The starting design is a 93-residue minibinder that lays a β-sheet against a HicB family protein from Streptosporangiaceae.

Target sequence: MNKTIKYVVTFENGRWVSRCPTGEVEGVGVAASLSQLERDLAEIHAWAWPESTPGVEFTFDLPEEVAGVVAEYSREKELAETHTKRAAELAVRAAKMLTSHWSEPDTARVMGLSKQRVHQLKVSA

Starting design: SLAKELKFKNVDPGKVQIYEIGKIIFEVYEDKELKYINVQAENKETKERYIIGFNVEKDKLVFAIAFAGKKSKKIKEEELPKEIKEGIKKILN

Modelled complex:
Amino acid sequence: MNKTIKYVVTFENGRWVSRCPTGEVEGVGVAASLSQLERDLAEIHAWAWPESTPGVEFTFDLPEEVAGVVAEYSREKELAETHTKRAAELAVRAAKMLTSHWSEPDTARVMGLSKQRVHQLKVSA
Amino acid sequence: SLAKELKFKNVDPGKVQIYEIGKIIFEVYEDKELKYINVQAENKETKERYIIGFNVEKDKLVFAIAFAGKKSKKIKEEELPKEIKEGIKKILN
């Protein structure tokens, strides 16, 4: 992926405002939505660097009262994704191990899955 | 140049000021720390939209971009419609 230019984005009086801390883009962007802000900045990038147009990357500088909740949500979401991935990996391992000892229907009952799902897990890579 | 004709008055830093002059809606935002003014103008009839940036400290138009639907292009100060330039003068002087 091509390089990106990072912007710090704040929500100020009903508008999103972007500032480039490195100064690679002068001034501020202002828009009613993040989608419009990103589009406006991408157009600036396209004419400023037409041969190798950098992407737009946002970092949000949120008010303290909401920053904590967003951080906690993000942390819990990442943990949930990790646990989902681990459960999927263990389901494959368990299906292969248990079907070496028991039938697919019996394995399905033990794992709380359909026997069709156990078969899918058993034959997966 | 347009920037040199401007006194940069009538802007309340830190929040968007909205003006309607004729068919054009102007949204003006001043960042006091950067000493920079972002002006956005949209013609309500044609939906043509412009973004104009001014460096207040250097008394300079930094860029101007014209949007027509999904297309955009960088434009020079001379390419700004007269009603856009006149509206900016009324707002910032």
């Amino acid at each position: 992926m091509n390089k990106t230019i990072k912007y710090v984005v704040t929500f100020e009086n009903g508008r999103w405002v972007s500032r480039c801390p490195t100064g690679e883009v002068e001034g501020v962007g202002v828009a009613a939505s993040l989608s419009q802000l990103e589009r406006d900045l991408a157009e600036i990038h396209a004419w400023a660097w037409p041969e190798s147009t950098p992407g737009v990357e946002f970092t949000f500088d949120l008010p303290e009262e909401v920053a904590g909740v967003v951080a906690e949500y993000s942390r819990e979401k990442e943990l949930a994704e990790t646990h989902t991935k681990r459960a999927a990996e263990l389901a494959v391992r368990a299906a292969k191990m248990l079907t070496s000892h028991w039938s697919e229907p019996d394995t399905a009952r033990v794992m709380g899955l359909s026997k069709q799902r156990v078969h899918q897990l058993k034959v997966s890579a | 140049s347009l920037a040199k004709e401007l006194k940069f008055k009538n802007v309340d830093p830190g929040k968007v000021q909205i003006y309607e002059i004729g068919k054009i809606i102007f949204e003006v935002y001043e960042d006091k720390e950067l000493k920079y003014i972002n002006v956005q103008a949209e013609n309500k009839e044609t939906k043509e939209r412009y973004i104009i940036g001014f460096n207040v400290e250097k008394d300079k138009l930094v860029f101007a971009i014209a949007f027509a639907g999904k297309k955009s292009k960088k434009i020079k100060e001379e390419e700004l419609p007269k009603e856009i330039k006149e509206g900016i003068k009324k707002i910032l002087n």

Binder strands 2 and 3 meet the target's strands and its E26–V28 loop, with binder Y29 between the target's E12, V17, R19, V28 and V30. Binder strands 4 to 6 face the target helix carrying D40, E43, I44 and W47. All structures and outcomes here are computed, not measured.

## Mutant 1

K15E, E27M and K74E together are predicted to destabilize the complex severely. No reliable pose remains. Methionine cannot keep binder E27's salt bridge to target R15, and K74E reverses the charge against target W47, while K15 only grazes target N13. Their effects cannot be separated.

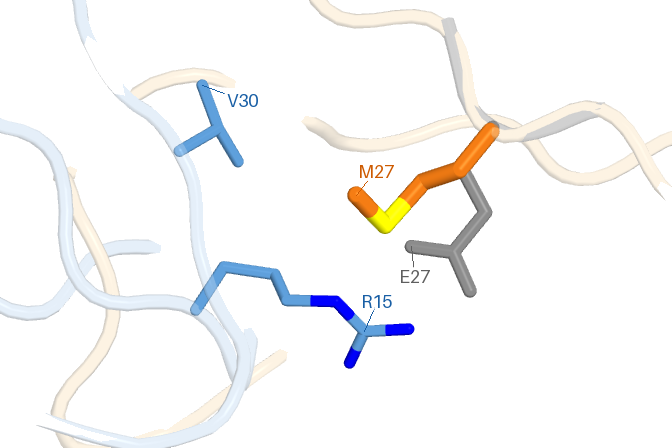
E27M near target R15 and V30, overlaid on the earlier pose, with the old side chain gray, the new orange and target residues blue. Only one of the repeated predictions is pictured each time, with dashes for its possible hydrogen bonds; a bond that most other predictions lack is treated as absent in the text.

## Mutant 2

With I65W, the modelled interaction gets much weaker. Binder I65 packs against target I44 and W47 from strand 5. The mutant finds no dependable placement, probably because an indole is too bulky here.

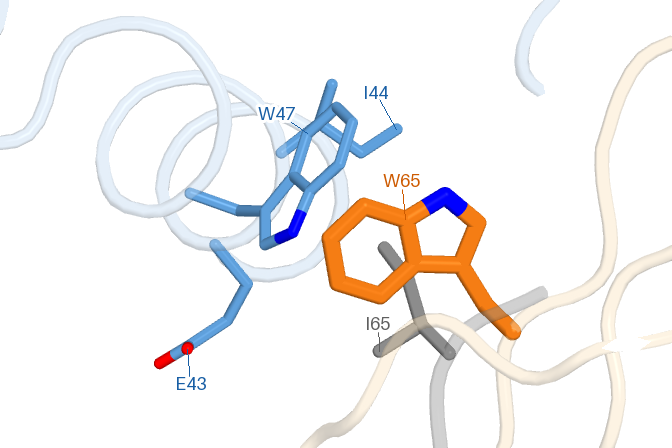
I65W with target E43, I44 and W47.

## Mutant 3

E27D and I51L weaken the modelled interaction. Binder D27 still pairs with target R15, and L51 still touches target D40. However, hydrogen bonds from binder Y29 to target E12 and from binder Q40 to the target V30 backbone disappear. New packing elsewhere apparently does not compensate.

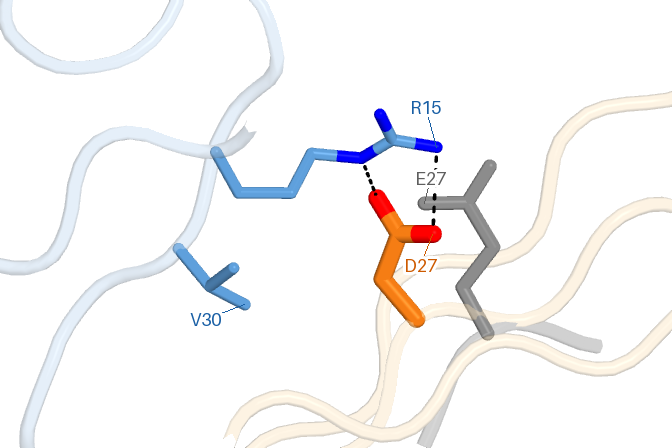
E27D with target R15 and V30.

## Mutant 4

V16W, Y29H and D31E are predicted to destabilize the complex greatly, leaving its arrangement uncertain. Histidine probably cannot match binder Y29, which hydrogen-bonds to target E12 and R19 while covering nearby valines. But the binder side chains against target R15 and R19 also grow, so the cause is unresolved.

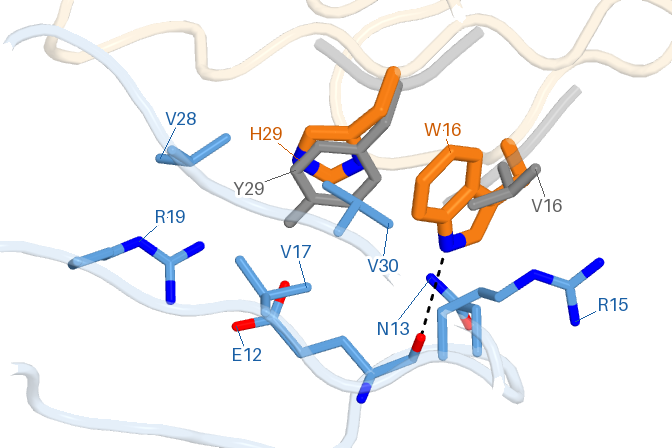
Y29H and V16W with target E12, R15, R19 and their neighbours.

## Mutant 5

With G14Y and I88L, the modelled interaction gets stronger, and this mutant becomes the current lead. Binder position 14, in a loop, keeps its backbone hydrogen bond to target N13. Position 88, in the binder's helix, has no lasting target contact before or after. The contacts do not explain the gain.

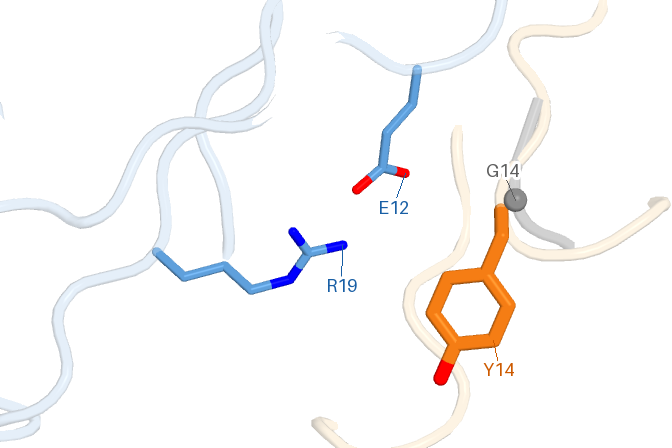
G14Y with target E12 and R19.

## Mutant 6

V62Y with K73E makes the modelled interaction far weaker, with no convincing pose. Binder V62 rests against target E26, and K73 brushes target W47. Either the added bulk or the reversed charge could be responsible.

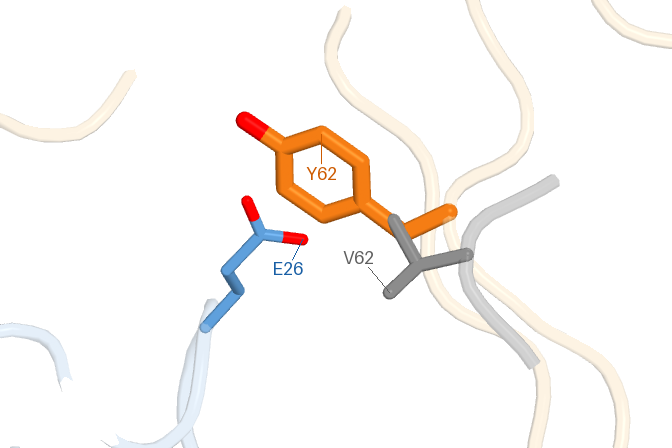
V62Y with target E26.

## Mutant 7

I51V is predicted to destabilize the complex sharply. One carbon shorter, this strand 4 residue goes from packing against target D40 to hardly reaching it. Binder R49 and F67 gain contacts along the target helix, yet isoleucine's reach seems to matter more.

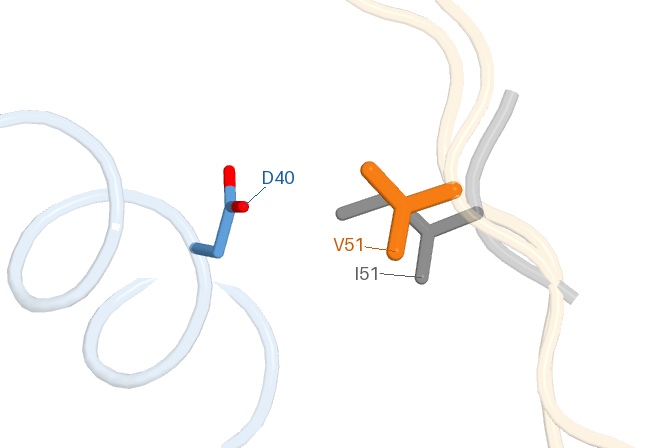
I51V with target D40.

## Mutant 8

The modelled interaction weakens greatly with E27Y, F67N and K73V, and the binder's position becomes unclear. The changes remove the acid paired with target R15, the ring lying on target E43 and a lysine near target W47. The first two look costlier, though neither is isolated.

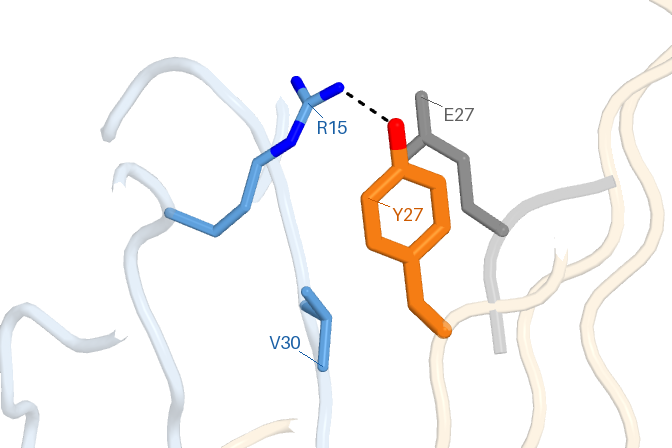
E27Y with target R15 and V30.

## Mutant 9

Y14F is predicted to destabilize the complex. The backbone hydrogen bond to target N13 survives, and only the hydroxyl goes. That suggests the polar tip is useful, although no steady contact shows why.

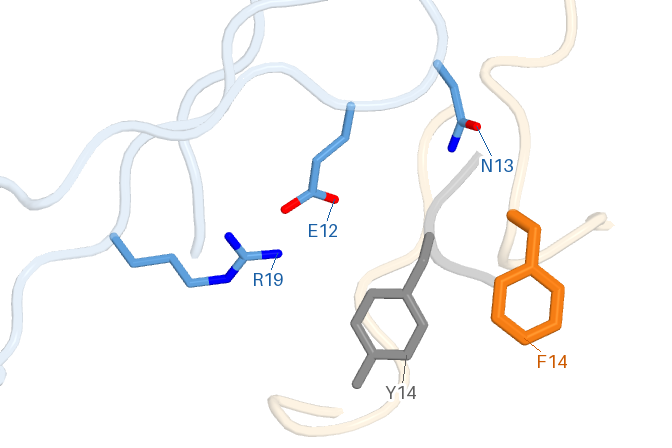
Y14F with target E12, N13 and R19.

## Mutant 10

Combining Y14F, R49Y and I51A leaves the modelled interaction much weaker, without a trustworthy pose. Beyond the lost hydroxyl, the binder gives up the R49 charge that pairs with target D40 and most of the side chain packed against that residue. This fits the result of I51V.

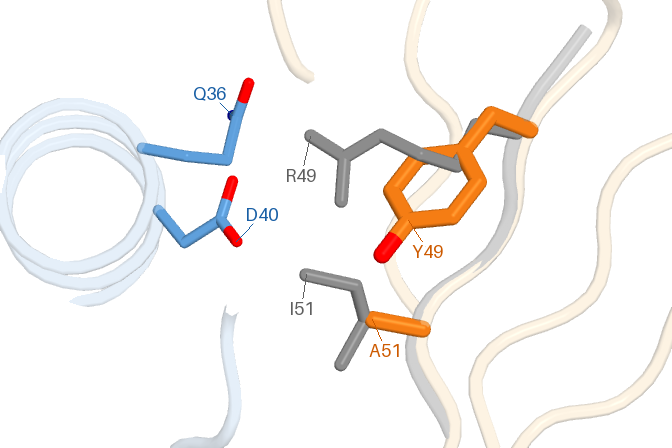
R49Y and I51A with target Q36 and D40, overlaid on the earlier pose.

## Mutant 11

K74H is predicted to be strongly destabilizing, and no clear binding mode emerges. Binder K74, on strand 6, lies against target W47. A long, positively charged side chain suits an aromatic face, and the shorter, mostly neutral histidine likely cannot substitute.

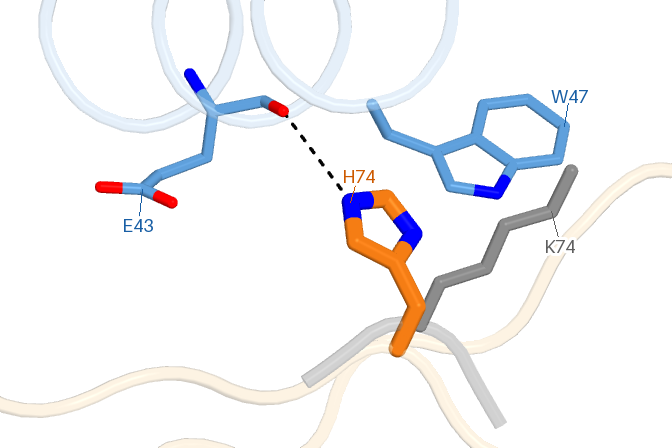
K74H with target E43 and W47.

## Mutant 12

Under I65N, the modelled interaction gets far weaker and the pose becomes unreliable. In the current lead, binder I65 packs on target I44, where a polar amide is a poor partner. Taken with I65W, this suggests a need for moderate size and hydrophobicity.

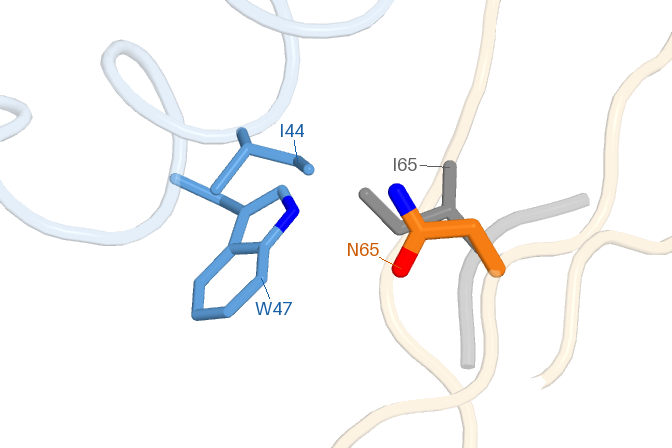
I65N with target I44 and W47.

## Mutant 13

V56L is predicted to stabilize the complex and joins G14Y and I88L in the current lead. Neither side chain at this binder loop position touches the target consistently. Better packing within the binder is possible, but the contacts offer no explanation.

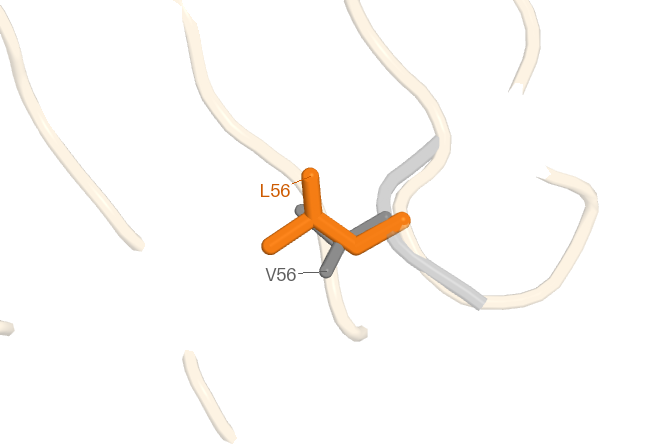
V56L, with no target residue near enough to draw.

## Mutant 14

K15E and Y29P make the modelled interaction much weaker, and the docking is uncertain. Proline removes binder Y29's hydrogen bonds to target E12 and R19 and its cover of the target valines, and may distort strand 2. That is a likelier cause than K15E at the margin, though unproven.

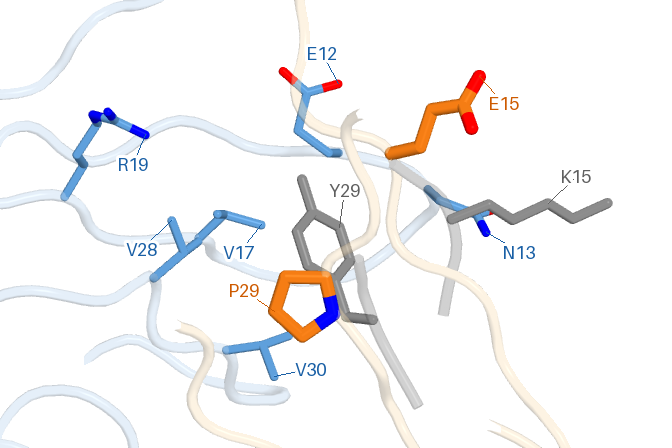
Y29P and K15E with target E12, N13, R19 and nearby valines.

## Mutant 15

V62Y and K73W are predicted to destabilize the complex. Binder Y62 still meets target E26, and W73 only skims target W47. Binder I65 shifts from target I44 toward E43 and W47, which may be the cost. Since a pose survives here, Y62 alone may not explain the larger loss in mutant 6.

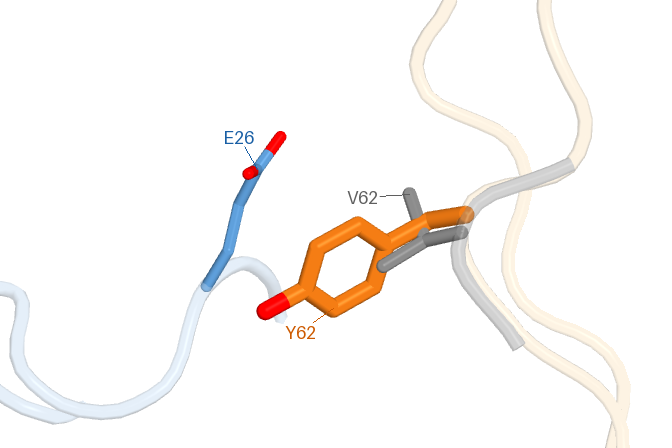
V62Y with target E26.

## Mutant 16

D12E, D31A and F63L strengthen the modelled interaction, and all three enter the current lead. Binder A31 keeps the contact with target V28 but gives up the salt bridge to target R19, which binder E33 takes over. Binder L63 packs on target I44 as phenylalanine did, and binder E12 makes no steady target contact. The new charge pairing may help, but no single change can be credited.

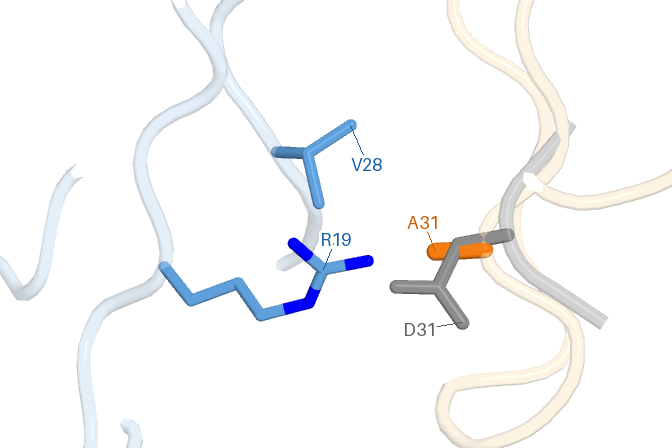
D31A with target R19 and V28.

## Mutant 17

With A31L, the predicted complex is greatly destabilized and has no well-defined pose. Binder A31 sits against target V28. Branched leucine probably crowds that spot or disturbs the neighbouring salt bridge to target R19.

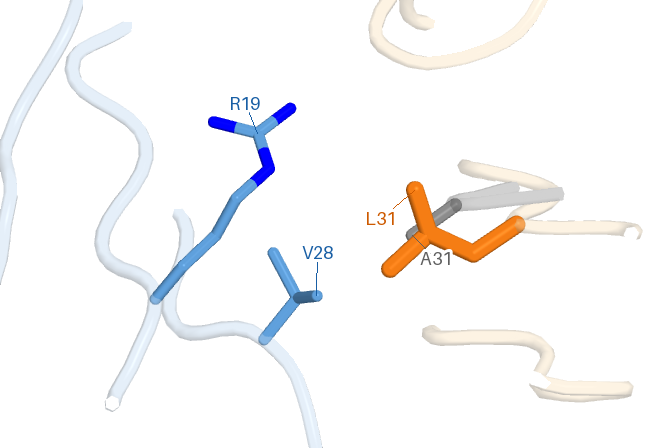
A31L with target R19 and V28.

## Mutant 18

E33Y plus L63K weakens the modelled interaction drastically, leaving no credible placement. One change removes the acid serving target R19, and the other puts a charge where leucine covers target I44. Either could be enough.

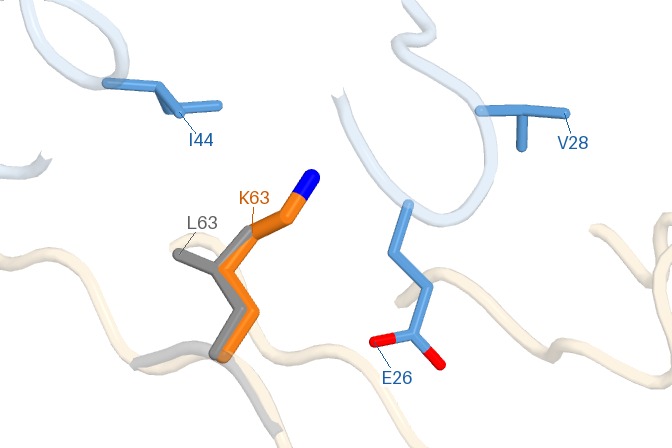
L63K with target E26, V28 and I44, overlaid on the earlier pose.

## Mutant 19

Y29R and E33R are predicted to destabilize the complex heavily, and the binder has no settled position. Both replace partners of target R19 with arginine. Charge repulsion is a plausible cause, along with losing the tyrosine ring over target V17, V28 and V30.

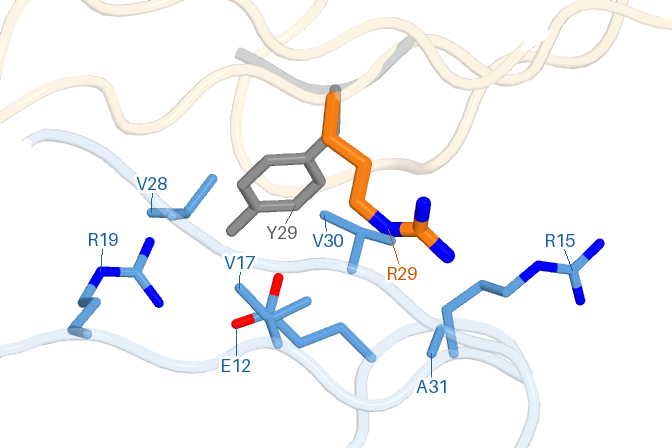
Y29R with target E12, R19 and surrounding residues, overlaid on the earlier pose.

## What this target wants

The best design overall is mutant 16, carrying D12E, G14Y, D31A, V56L, F63L and I88L. Its modelled interaction is much stronger than the starting design's, and its interface is confidently predicted.

Final design: SLAKELKFKNVEPYKVQIYEIGKIIFEVYEAKELKYINVQAENKETKERYIIGFNLEKDKLVLAIAFAGKKSKKIKEEELPKEIKEGLKKILN

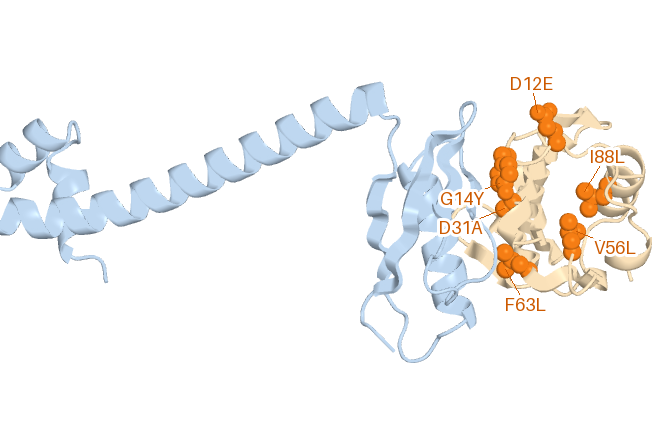
The final complex, with the target pale blue, the binder pale orange and side chains that differ from the start as orange spheres.

On the target's strands, the predictions favor tyrosine at binder position 29, covering the valines and hydrogen-bonding to target E12 and R19. They favor acids at binder 27 and 33 to meet target R15 and R19, and a small residue at 31, though the evidence for 27, 29 and 33 comes from combined changes. Binder Y36, N38, Q40 and N55 hold the target's E26–V30 stretch but were never varied.

Along the target helix, the predictions favor binder R49 and I51 at target D40, medium aliphatic residues at 63 and 65 over target I44, F67 on target E43, and K74 on target W47. Tyrosine is preferred to phenylalanine at binder 14, and leucine to valine at 56, for reasons the contacts leave open.

The predictions argue against bulk at binder 31 or 65, shortening 51, replacing K74, polar groups against target I44 and positive charge beside target R19.